The nanobody in this design run covers a largely hydrophobic surface of a DUF4177 domain-containing protein from Metallibacterium, formed by the end of a strand, an exposed loop and the alanine-rich face of a helix. All structures and binding effects described here are computed, and none has been measured. Residues are numbered sequentially along each chain, not by an antibody scheme.

Target sequence: MRAGHFFHIENANMTADDIRFEYQVIQLKPAFIGGVTDDALQAALNAAGREGWELVQILYAQNPDLGMRLVCKRAR

Starting nanobody: QVQLAESGGGLVQAGGSLRLSCAASGRTISEMVLGWFRQAPGKERDFVAGISGKSGRTYYADSVKGRFTITRDNYKNTLYLQMDSLKPEDTAVYYCKGDYYDTSVIEWISVWGQGTLVTVSS

Computed backbone of the complex, before any changes:
Amino acid sequence: MRAGHFFHIENANMTADDIRFEYQVIQLKPAFIGGVTDDALQAALNAAGREGWELVQILYAQNPDLGMRLVCKRAR
Amino acid sequence: QVQLAESGGGLVQAGGSLRLSCAASGRTISEMVLGWFRQAPGKERDFVAGISGKSGRTYYADSVKGRFTITRDNYKNTLYLQMDSLKPEDTAVYYCKGDYYDTSVIEWISVWGQGTLVTVSS
């Protein structure tokens, strides 16, 4: 039996080199009254989270008719 | 599928009262922003009154403040519009509207009822 003979498998560099992100933008339009509701925001975030999306930032439009945009990312 | 069905319209004398109902199916009304719009012949649909989903906060067009009251019954899943001190200019088809976020299609959805006619005679 050869003491000290073993193999070292280099997996760490491959996983680090493979980490990339994809992005999506989710638009939340205001309701006809009351703006973008907390219920709509929470529902959108939870739906995105079930598909692996993480919120990066909320973008607020100056035009209130556009509501807000959720910029989300996930690893690919 | 979310559906809204209005009822309670009719012919009434000026100064009279009516109560409109909007029965919702397919979704709990507390998860929706609900309201009433009206359309007179040849005009666009105008906002009348609304109630926000979770908070229940109410909103009114200036032309109906003090005369109309929006309410909802979460148990019956029904929206109401009590219309008092009716005027001939209140004559219109009244529509129920609901806005909600549909997580199954990840989309903001608007739904309308088919309308109920209110005619106010002088």

At the outset, binder residues Val33, Phe37, Phe47, Tyr59, Lys97 and Asp99 surround Phe32 and Ile33 of the target loop. In CDR3, Tyr101 and Thr103 meet the helix and Trp108 spans loop and helix, while Lys54 in CDR2 forms a salt bridge with target Asp39. Each trial mutates the baseline, the best design so far, and is compared with it.

The first trial, V33I in CDR1, is predicted to weaken binding. The valine rests against target Ala31, Phe32 and Ile33, whereas the isoleucine variant cannot be placed reliably. There may be no room for an extra carbon.

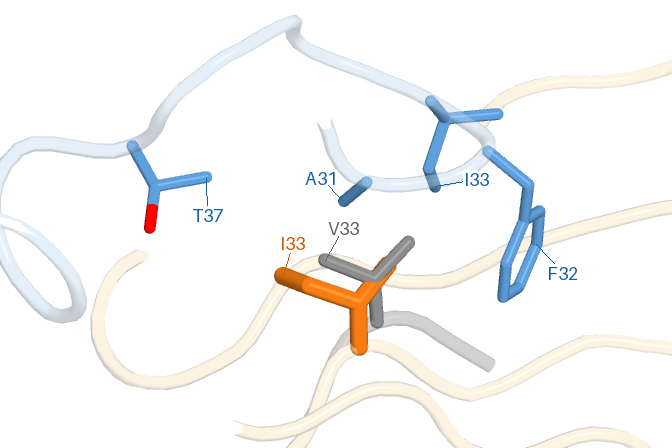
V33I beside target Ala31, Phe32, Ile33 and Thr37, with the old side chain gray, the new one orange and target residues blue. These views use one predicted model apiece and draw its polar contacts as dashes; a bond that most other predictions lack is treated as absent in the text.

L34E is predicted to be tolerated. Both leucine and glutamate only graze target Phe32 and Ile33, so the new charge probably stays clear of the interface. The baseline is kept.

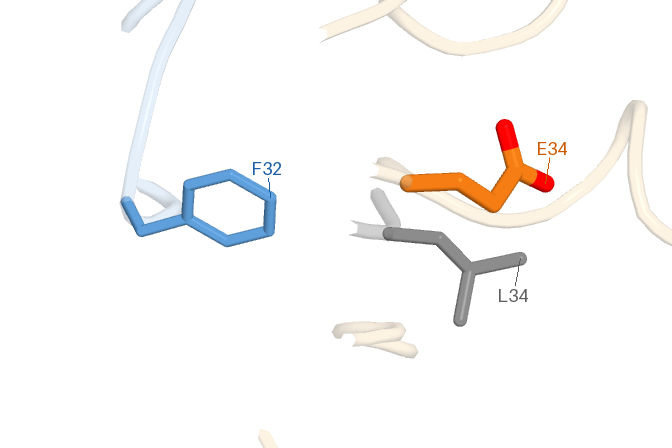
L34E with target Phe32.

With G35K, the nanobody is predicted to bind far worse. The glycine lies just within reach of target Phe32, and the lysine variant has no dependable binding mode. A long, charged side chain plausibly intrudes on the space for that ring.

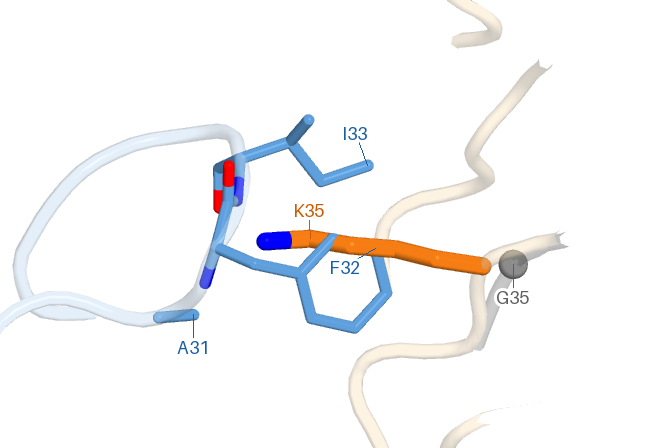
G35K laid onto the earlier design's pose, with target Ala31, Phe32 and Ile33.

V33I/G50N is predicted to be severely damaging. Binder Gly50 sits close to target Ile33, and the variant's placement is again uncertain. Since V33I alone costs less, the asparagine probably adds harm by crowding a nonpolar side chain with an amide.

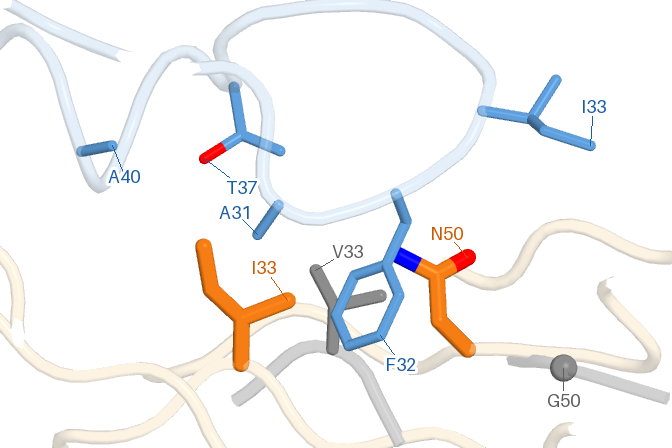
V33I/G50N with target Ala31, Phe32, Ile33, Thr37 and Ala40.

W108Y is predicted to strengthen binding and becomes the baseline. Tyrosine keeps the tryptophan's contacts with target Lys29, Pro30, Ala31 and Ala40 and adds hydrogen bonds to the backbone and side chain of Thr37. These bonds or the smaller ring may account for the gain, which comes despite a few lost contacts elsewhere.

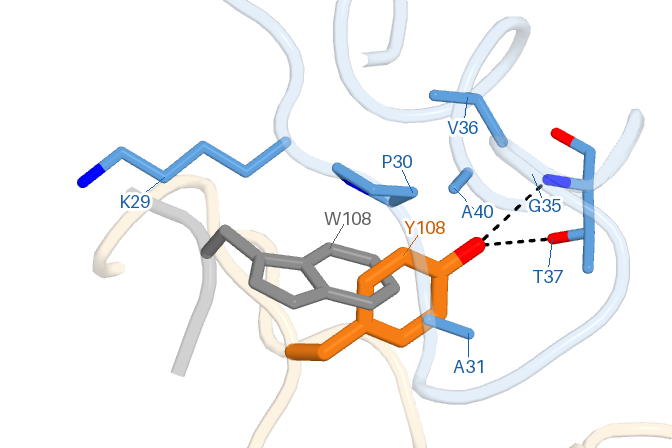
W108Y with target Lys29, Pro30, Ala31, Gly35, Val36, Thr37 and Ala40.

Y108F leaves predicted binding about the same and is not adopted. Removing the hydroxyl gives up target Thr37 and Ala40, but binder Phe47 and Tyr101 regain target Phe32 and Leu28, respectively. The hydrogen bonds therefore seem dispensable, perhaps because packing compensates.

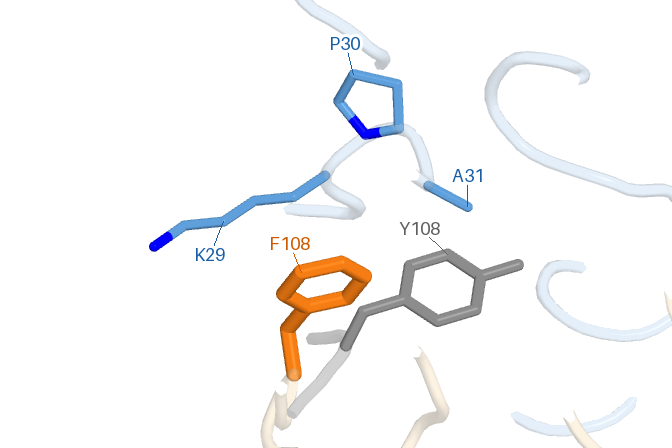
Y108F with target Lys29, Pro30 and Ala31, the old binder laid onto the new pose.

The pair K54S/I106Y is predicted to be advantageous and is carried forward. Binder Lys54 by now only brushes target Asp39, as does the serine. Ile106 hardly reaches the target strand, but tyrosine bridges Ile26 to the helix at Ala44 and Ala47 and hydrogen-bonds to the Ala48 backbone. That reach is the likelier source of the gain, although neither mutation is tested alone.

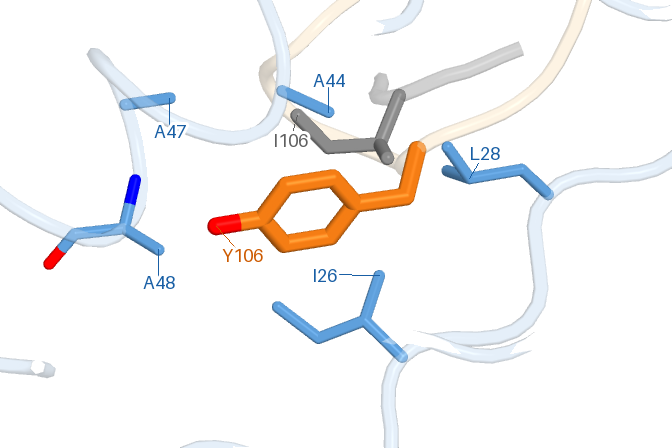
I106Y with target Ile26, Leu28, Ala44, Ala47 and Ala48.

G50Y/G98Y is predicted to weaken binding sharply. The glycines lie near target Ile33 and Phe32, respectively, and no trustworthy complex emerges with tyrosines in their place. One or both rings may fill the hollow that receives the loop.

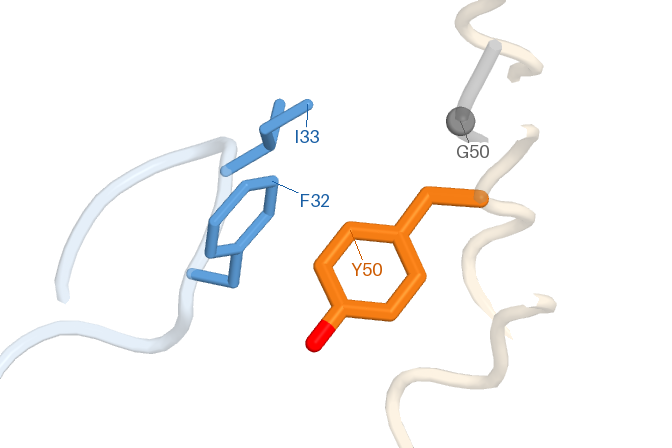
G50Y with target Phe32 and Ile33.

The R57K/Y101F variant is predicted to bind much better and takes over as the baseline. Position 57 has no lasting target contact with either residue, and phenylalanine meets the same target Leu28, Ala40 and Ala44 as tyrosine, so the contacts do not explain the gain. Shedding a hydroxyl may suit this nonpolar patch, but the lysine could also contribute.

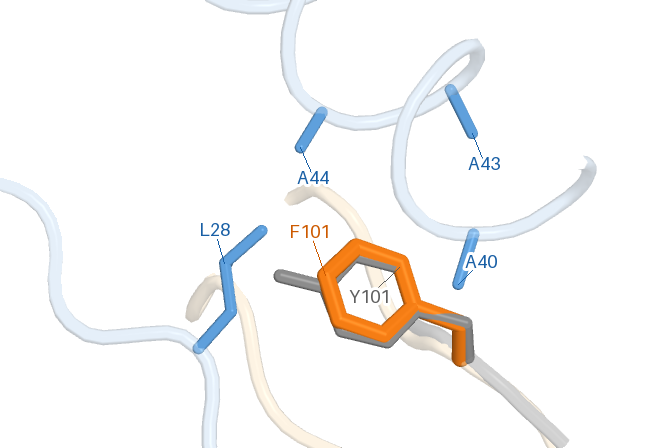
Y101F with target Leu28, Ala40, Ala43 and Ala44.

For Y59G/D99F, the predicted effect is heavily damaging. Glycine loses most of the tyrosine's hold on target Ile33 and Gly34. Phenylalanine still touches target Ala31 and Phe32 but cannot make the aspartate's hydrogen bond to the Phe32 backbone, and binder Tyr108 shifts toward the strand. Either mutation could loosen the grip on the loop.

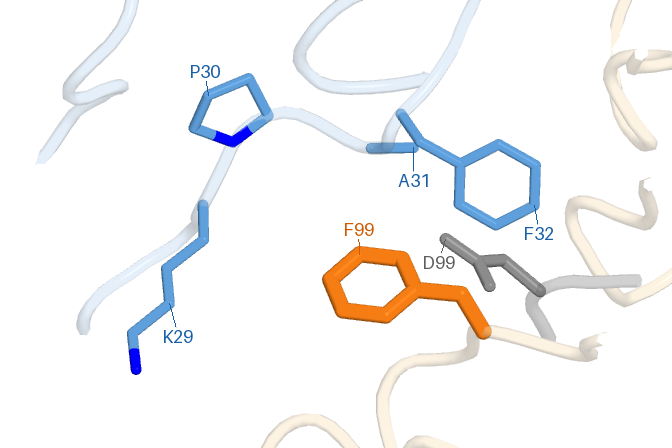
D99F with target Lys29, Pro30, Ala31 and Phe32.

S30T/Y108W is predicted to be tolerated, and the baseline stands. Position 30 remains marginal to target Asp39. Tryptophan keeps target Pro30, Ala31 and Ala40 and trades the Thr37 hydrogen bonds for one to the Lys29 backbone. Tyrosine's earlier advantage may thus depend on the surrounding residues.

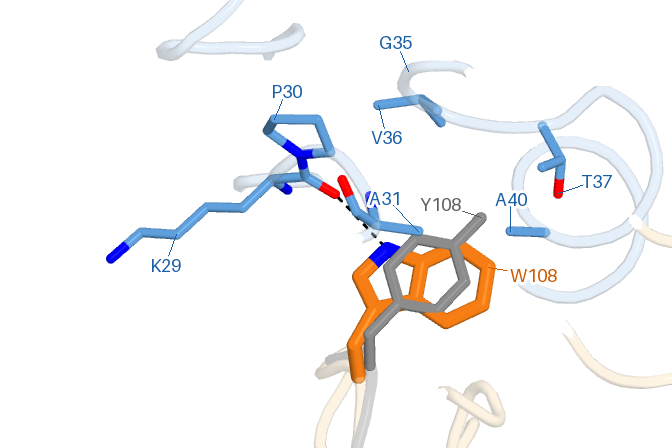
Y108W with target Lys29, Pro30, Ala31, Gly35, Val36, Thr37 and Ala40.

T103S makes no appreciable difference to predicted binding and is not retained. Serine keeps target Ala43 but loses Ala47, while binder Phe101 picks up Ala43. The threonine's methyl group appears to matter little.

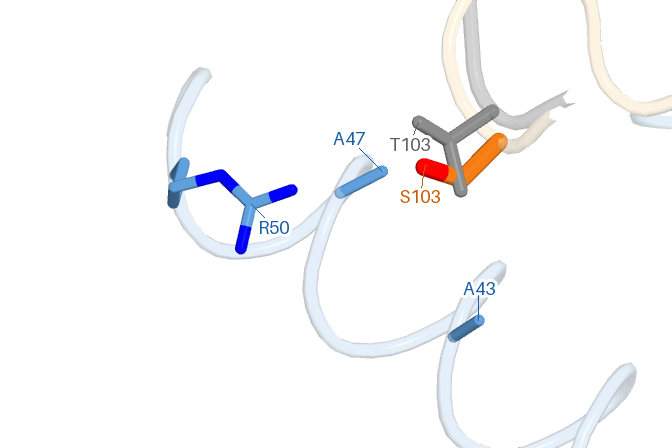
T103S with target Ala43, Ala47 and Arg50.

A nanobody carrying Y106I/Y108N is predicted to bind worse. Isoleucine retains only target Ile26, leaving the helix. Asparagine hydrogen-bonds to the backbone of target Gln27 and Lys29 but abandons Pro30, Ala31, Thr37 and Ala40. The new polar contacts apparently cannot make up for the two lost rings.

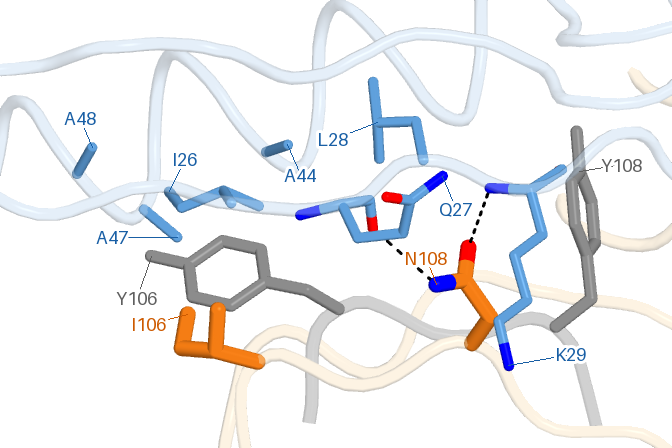
Y106I/Y108N with target Ile26, Gln27, Leu28, Lys29, Ala44, Ala47 and Ala48.

F101V is predicted to weaken binding greatly. Valine touches target Ala40 but not Leu28 or Ala44, and binder Tyr106 loses its hydrogen bond to Ala48. This single mutation suggests that hydrophobicity is not enough without the size to span strand and helix.

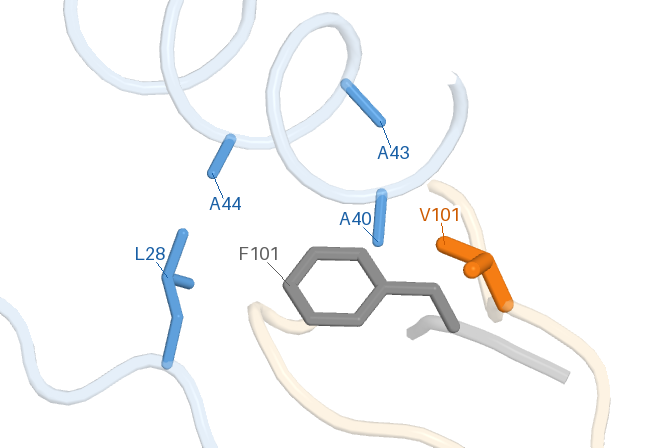
F101V with target Leu28, Ala40, Ala43 and Ala44.

F101I/Y106A is likewise predicted to be very damaging. Isoleucine meets target Asp39 and Ala40, and alanine meets Ala43 and Ala44, so neither reaches the strand as the rings do. Binder Ser54 also loses the hydrogen bonds it makes to target Asp39 in the baseline, which suggests a wider shift.

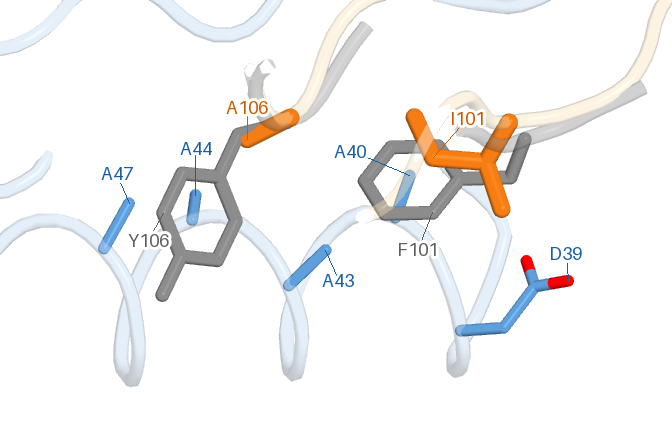
F101I/Y106A with target Asp39, Ala40, Ala43, Ala44 and Ala47, the old binder laid onto the new pose.

V33T/Y106L is predicted to weaken binding. Threonine keeps the valine's contacts and adds target Ile33, though it brings a hydroxyl into nonpolar surroundings. Leucine holds target Ile26 and Ala44 but falls short of Ala47 and Ala48, and binder Ser54 again releases Asp39. The shorter reach may be responsible, but the two effects cannot be separated.

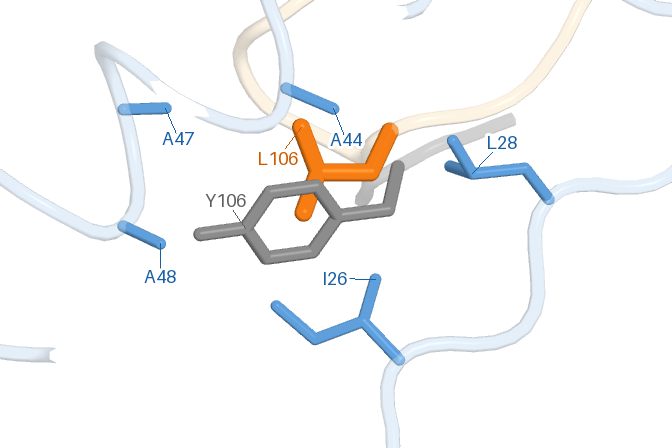
Y106L with target Ile26, Leu28, Ala44, Ala47 and Ala48.

With G35I/Y59W, the design is predicted to bind worse. Tryptophan covers target Ile33 and Gly34 as tyrosine does. Isoleucine gains contact with target Phe32, but binder Val33 and Lys97 lose theirs, as though the added bulk displaces the ring.

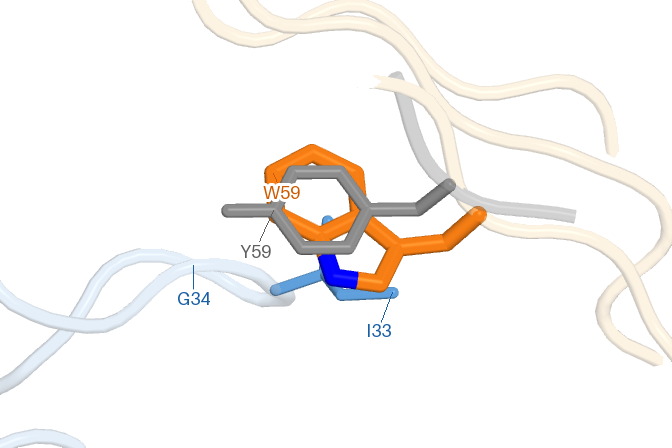
Y59W with target Ile33 and Gly34.

The best design overall carries K54S/R57K/Y101F/I106Y/W108Y. Its interface is modelled with confidence, and it is predicted to bind far better than the starting nanobody.

Final nanobody: QVQLAESGGGLVQAGGSLRLSCAASGRTISEMVLGWFRQAPGKERDFVAGISGSSGKTYYADSVKGRFTITRDNYKNTLYLQMDSLKPEDTAVYYCKGDYFDTSVYEYISVWGQGTLVTVSS

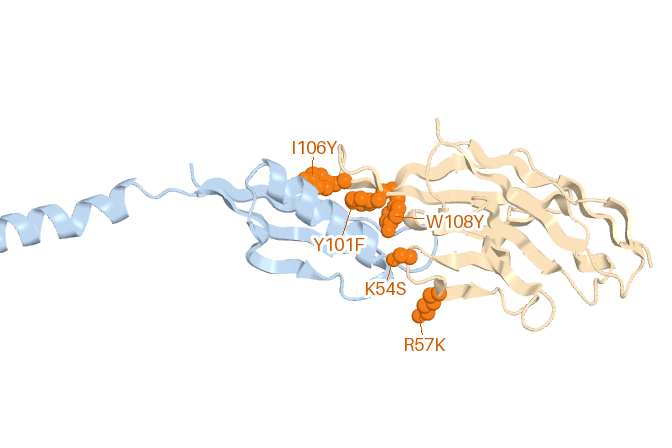
The final complex, with the target pale blue, the binder pale orange and side chains that differ from the start as orange spheres.

The predictions favor a binder that cradles the target loop and lays aromatic rings across the neighboring strand and helix. Target Phe32 and Ile33 sit in a pocket lined by binder Val33, Phe37, Phe47, Tyr59 and Lys97, with Asp99 hydrogen-bonding to the loop backbone. This pocket is best left intact, since every variant that enlarges Val33 or the glycines at 35, 50 and 98 fares worse, as does the joint replacement of Tyr59 and Asp99.

In CDR3, the favored residues are phenylalanine at 101, spanning target Leu28, Ala40 and Ala44, and tyrosine at 106, reaching from Ile26 to Ala48. Position 108 suits an aromatic ring against target Pro30 and Ala31, with the Thr37 hydrogen bonds optional. Binder positions 30, 34 and 103 accept the substitutions tried, and the starting salt bridge to target Asp39 appears unnecessary. The changes to avoid are added bulk in the loop pocket and smaller, nonaromatic side chains in place of these three CDR3 rings.